The site on this bacterial carbonic anhydrase poses a mixed chemical problem: proline and aromatic rings, which need shielding from water, lie beside acidic side chains and backbone groups, which need water or hydrogen-bond partners. The binder is a nanobody (VHH). Its structures and the effects of its mutations are all computed, and no variant has been made or assayed.

Target sequence: MRDTKKILIITDIIDYSNKLQKYIKLYGEENIFNIQIANLTITDPFDEIMKSIIVSIYEYNIKDIVFLKSGLNISYSEKRIKRNSIIEYHFKNCSPEFFKSTLDDWFLDDSVENSVEIVKYHPLIPNDVNILIK

Starting nanobody: EVQLVESGGRLVRTGGSLRLSCAASGSSISNYLVGWFRQAPGKEREVVALIMRPKGKKWHADFVKGRFTISRDNAKNTVYLQMNSLKPEDTAVYYCAAHDKEERRFYWGQGTQVTVSS

Numbering is sequential along each chain, not by an antibody scheme. Each variant is built on and compared with the running best, initially the starting nanobody.

L33F enlarges a CDR1 leucine that rests on target P123. The mutation is computed to be unfavorable, and no reliable pose emerges. A rigid phenyl ring may fit the proline less well than leucine does.

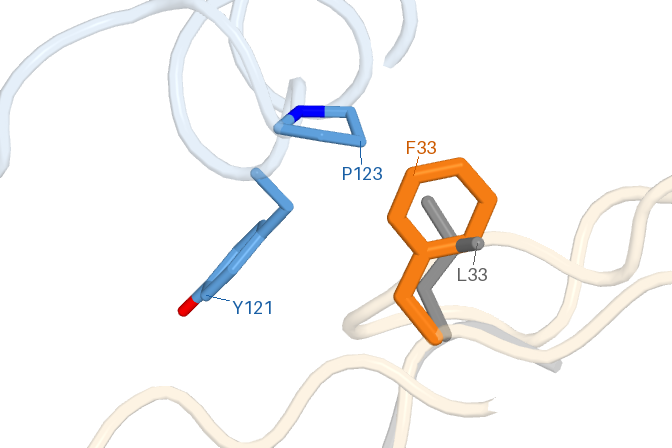
L33F is overlaid on the earlier pose, with the old side chain gray, the new one orange, and target Y121 and P123 blue. Dashes in these pictures mark polar contacts in a single prediction; the text counts only contacts that most of the models share.

In CDR2, L50W replaces a leucine lying against target F46. The variant comes out behind in the prediction, with its placement uncertain. Binder V47 and W59 also meet F46, so an extra indole may lack room.

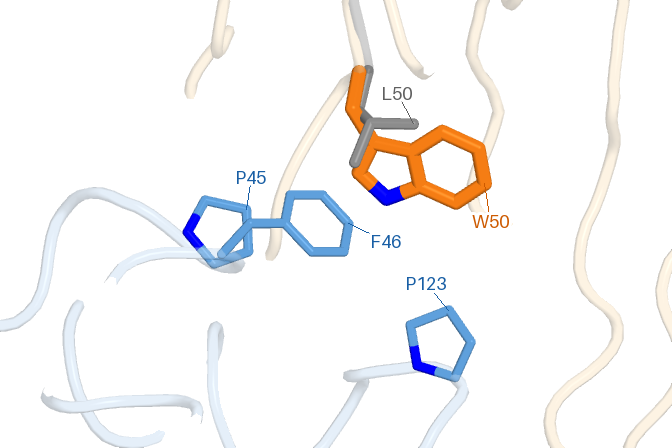
L50W is overlaid on the earlier pose near target P45, F46 and P123.

F106S exchanges a CDR3 ring that contacts target P123 for a small polar group. This is computed to be unfavorable. The pose is unresolved, but serine would presumably cover less of the nonpolar proline.

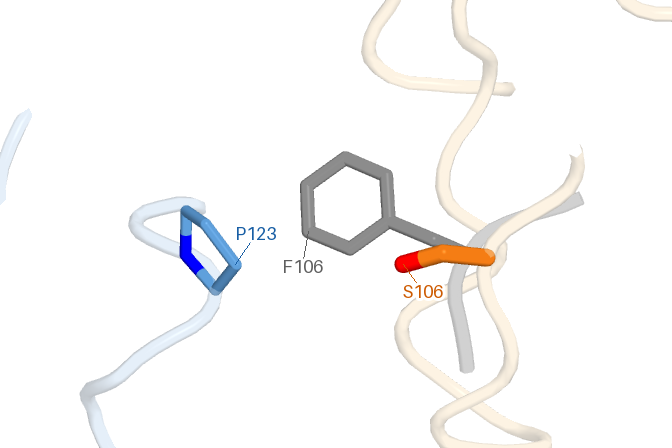
F106S is shown beside target P123.

K101P alters a CDR3 lysine that hydrogen-bonds to the backbone of target K120, H122 and I125, lies against Y121 and N127, and bonds to N127 through its own backbone. The variant comes out behind in the prediction and has no dependable pose. Proline lacks both the side-chain amine and the backbone NH, and may also bend the loop.

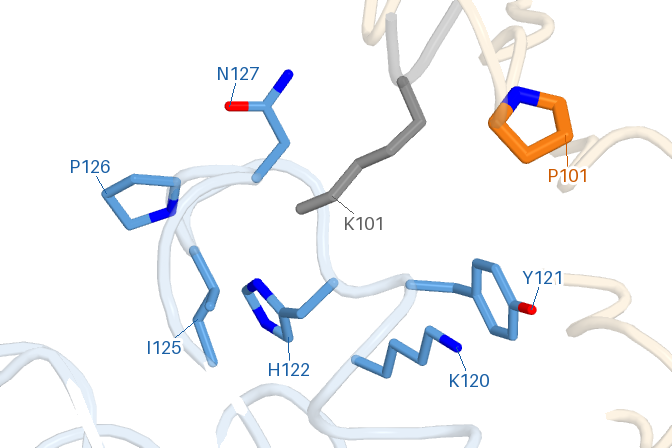
K101P is shown with target K120, Y121, H122, I125 and N127.

P54A removes a CDR2 ring that touches target E117 and Y121. It is computed to be unfavorable, leaving the binding geometry unclear. Alanine may give up both contact surface and proline's restraint on the loop.

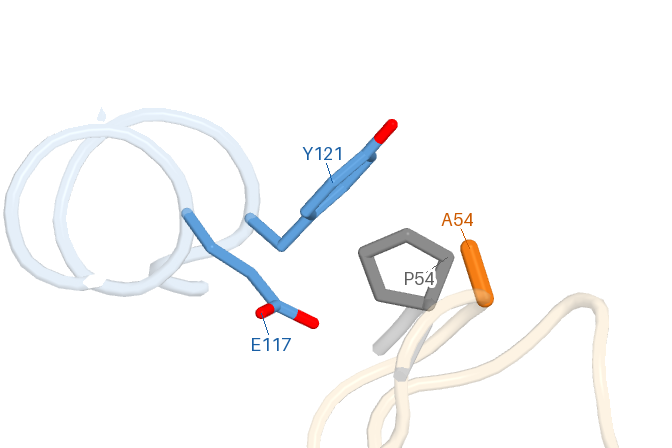
P54A is shown with target E117 and Y121.

P54T changes the same proline, together with R104K in CDR3, where arginine leans on target P126. The pair comes out behind in the prediction, without a trustworthy pose. A preference for proline at 54 would fit, although the two effects cannot be separated.

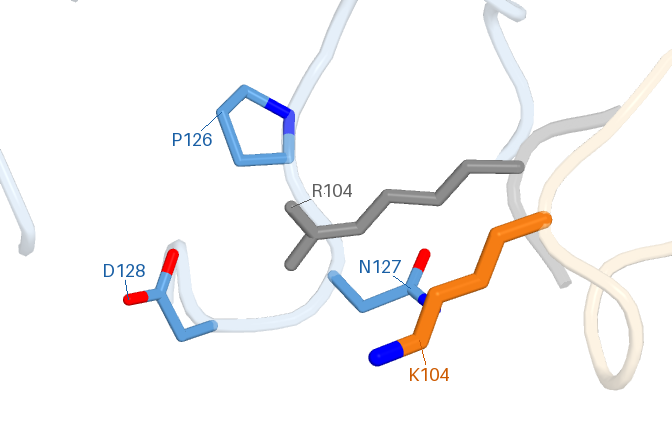
R104K is overlaid on the earlier pose near target P126, N127 and D128.

L33G deletes the side chain on target P123, while K101T shortens the lysine that reaches the neighboring target backbone. The combination is computed to be unfavorable, and its contacts cannot be assigned. Lost packing, lost hydrogen bonds or a looser CDR1 could each contribute.

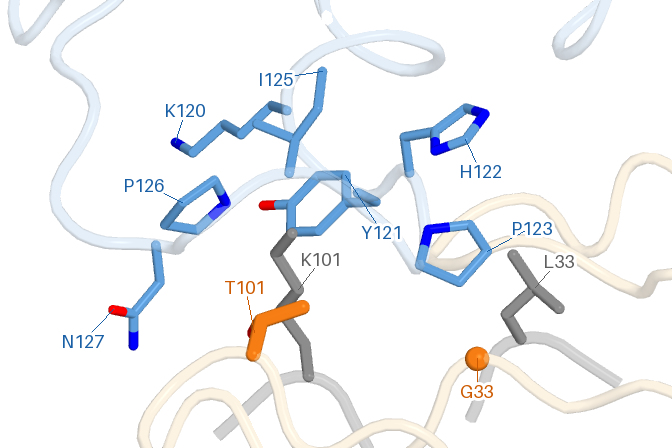
L33G and K101T are shown with target K120 to P123 and I125 to N127.

L33V puts a shorter aliphatic residue in place of the leucine on target P123. It comes out behind in the prediction, with no settled pose. Since phenylalanine also loses, the position probably depends on leucine's reach and shape as well as its hydrophobicity.

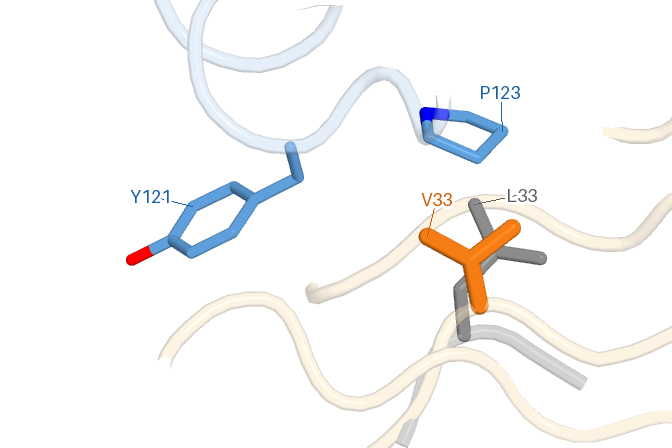
L33V is shown with target Y121 and P123.

W59L replaces a CDR2 tryptophan that covers target D44, P45 and F46 and hydrogen-bonds to D44, and K101I removes the amine that bonds to the target backbone. The variant comes out far behind in the prediction and cannot be placed reliably. Disturbing two separate parts of the interface may explain the size of the loss.

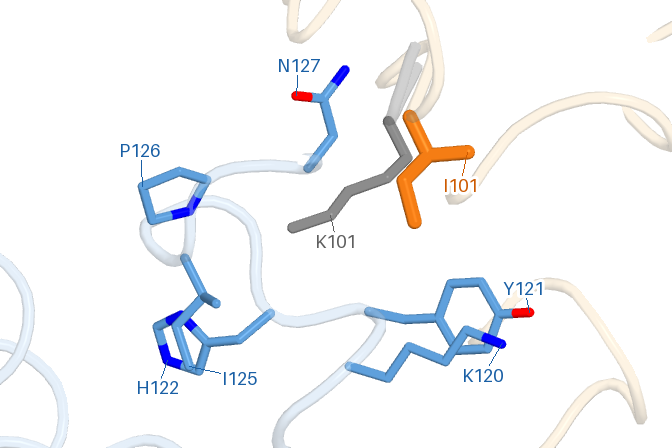
K101I is shown with target K120, Y121, H122, I125 and N127.

R53Q, at a CDR2 arginine lying on target Y121, is paired with W59L, which again takes the indole off target D44 to F46. The result is computed to be unfavorable. No dependable structure is obtained, and this pair alone cannot show which mutation is responsible.

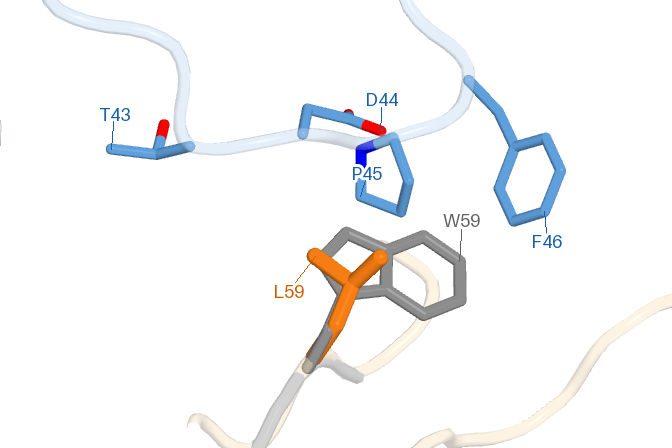
W59L is overlaid on the earlier pose near target T43, D44, P45 and F46.

W59M changes only the tryptophan over target D44, P45 and F46. It comes out behind in the prediction, and the pose is uncertain. Methionine is hydrophobic, but probably cannot stand in for a broad, flat ring with a hydrogen-bond donor.

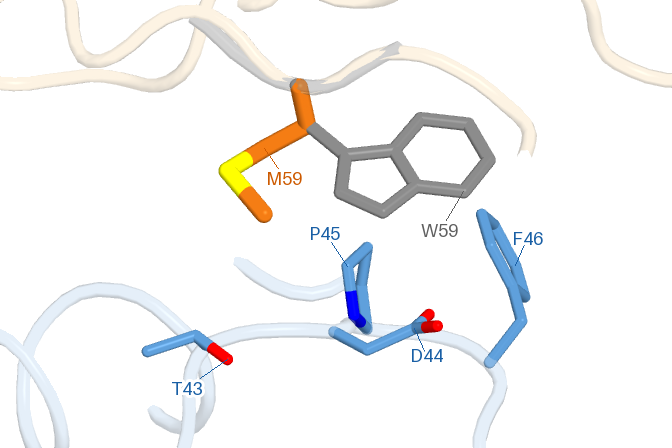
W59M is overlaid on the earlier pose beside target T43 to F46.

R53G removes the CDR2 arginine side chain from target Y121 altogether. The variant comes out far ahead in the prediction and becomes the running best. Glycine only grazes target E117 and Y121, but its neighbors shift: binder M52 now meets target I118 and Y121, and binder K57 reaches target N114, while binder P54 leaves E117. Shedding a bulky side chain, or gaining glycine's backbone freedom, may let CDR2 settle more closely against the target helix.

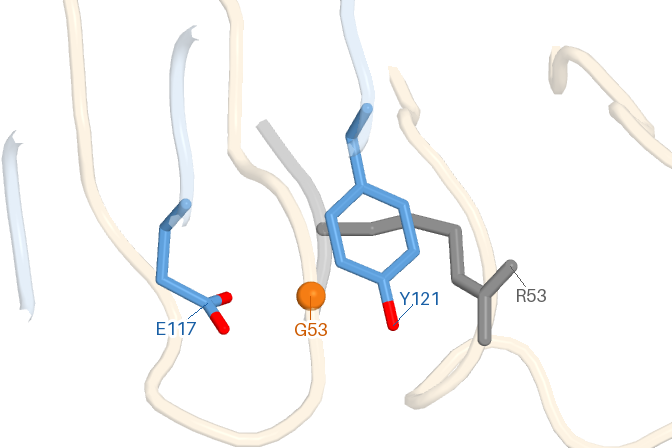
R53G is shown with target E117 and Y121.

On this background, K101T alone replaces the lysine bonded to the backbone of target K120, H122 and I125. It comes out about level in the prediction and is not kept. Threonine retains only the contact with target Y121; the backbone of binder E102 picks up a hydrogen bond to target N127, and binder M52 loses Y121. The lysine's bonds appear dispensable here, perhaps because the new bond partly compensates.

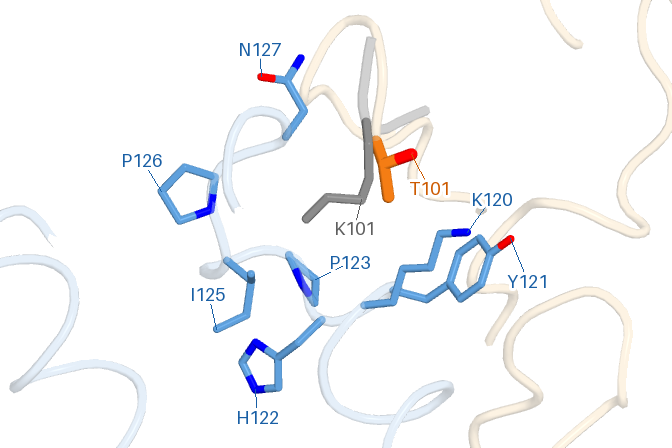
K101T is shown with target K120, Y121, H122, I125 and N127.

M52F and K55T change two CDR2 residues, a methionine on target I118 and Y121 and a lysine against target E117. The pair is computed to be favorable, and both mutations join the running best. F52 spans target P45 and I118. T55 stays against target E117, hydrogen-bonds to it and to N114, and adds a backbone bond to E117. Either the ring's packing or the short-range polar bonds could account for the gain, as neither mutation is tried alone.

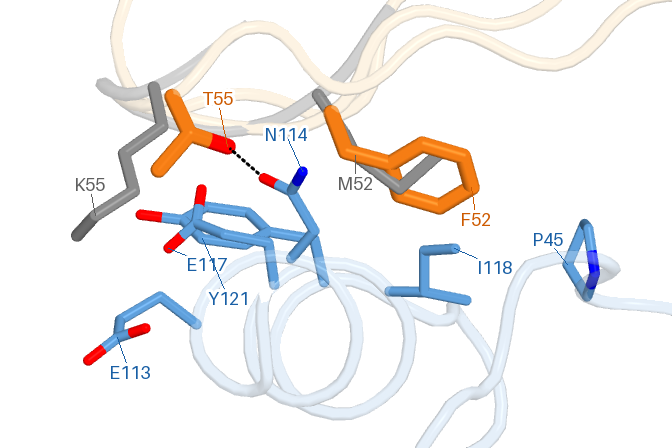
M52F and K55T are shown with target P45, N114, E117, I118 and Y121.

K57V replaces a CDR2 lysine that forms a salt bridge with target D110 and touches N114 and I118. The variant comes out ahead in the prediction and is carried forward. Valine gives up the salt bridge and sits against target N114, E117 and I118. Compact packing on the helix may be worth more than an ion pair that must compete with water and immobilize a long side chain.

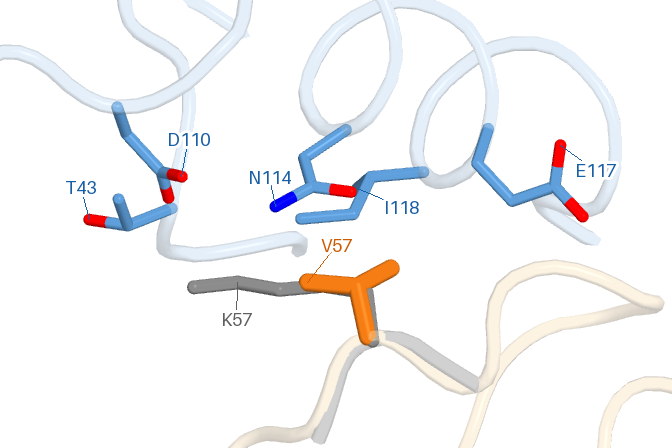
K57V is shown with target D110, N114, E117 and I118.

W59L now appears by itself, at the tryptophan that still bonds to target D44 and covers D44 to F46. It is computed to be strongly unfavorable. Leucine touches target T43, P45 and I118 but loses D44 and F46, and a new salt bridge from binder K65 to target D105 does not make up the difference. Together with W59M, this suggests that the patch needs the indole's area, its donor, or both.

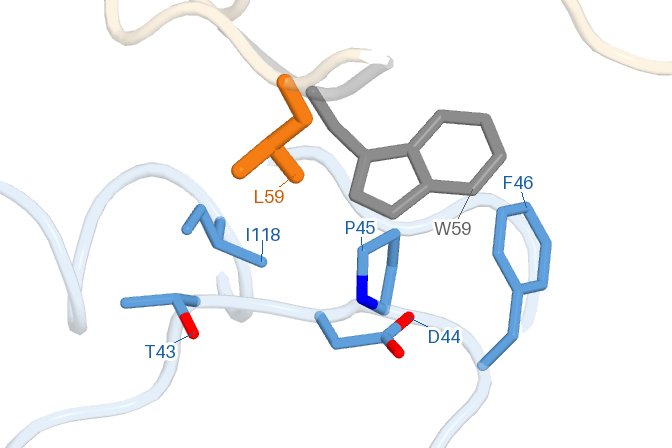
W59L is shown with target T43, D44, P45, F46 and I118.

N31S in CDR1 and E102H in CDR3 alter residues that merely brush target Y121 and N127, respectively. The pair is computed to be roughly neutral, so the running best stands. Both new residues remain peripheral, which probably explains the indifference, although binder K101 loses its bond to the backbone of target H122.

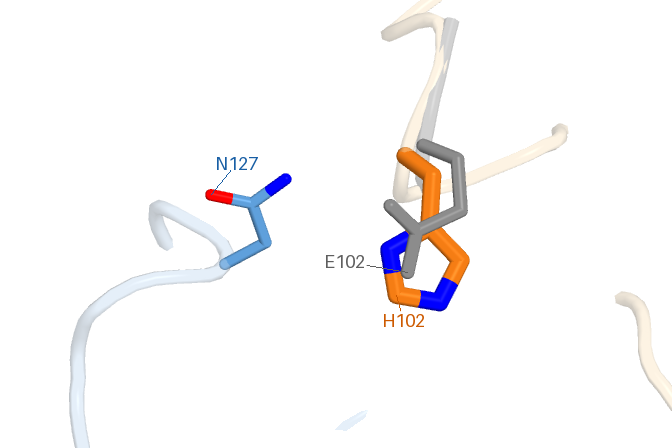
E102H is shown beside target N127.

The best design overall carries M52F, R53G, K55T and K57V. It comes out far ahead of the starting nanobody in the prediction, and its interface is modelled with confidence.

Final nanobody: EVQLVESGGRLVRTGGSLRLSCAASGSSISNYLVGWFRQAPGKEREVVALIFGPTGVKWHADFVKGRFTISRDNAKNTVYLQMNSLKPEDTAVYYCAAHDKEERRFYWGQGTQVTVSS

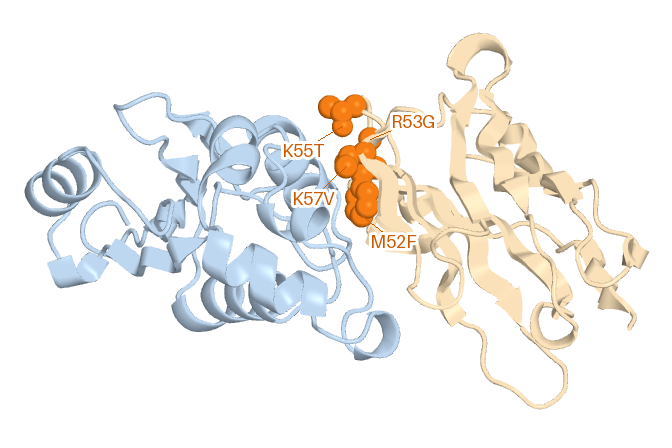
The final complex is shown with the target pale blue, the binder pale orange and the side chains that differ from the start as orange spheres.

For this target, the predictions favor well-fitted nonpolar cover on two loop patches. On target D44 to F46, they call for tryptophan at binder position 59, flanked by V47 and L50. On target P123, they call for leucine at 33 and phenylalanine at 106, alongside H99. V47 and H99 make contacts but are never varied. Along the target helix from N114 to Y121, they favor a compact CDR2, with glycine at 53, proline at 54, valine at 57, and the combination of an aromatic F52 with a small, hydrogen-bonding T55.

Binder K101 bonds to the target backbone, yet threonine does about as well once G53 is present, and positions 31 and 102 tolerate the pair of changes tried. The choices to avoid, according to the predictions, are arginine at 53, leucine or methionine at 59, a larger or smaller residue at 33, tryptophan at 50, serine at 106, removing the proline at 54 and introducing one at 101.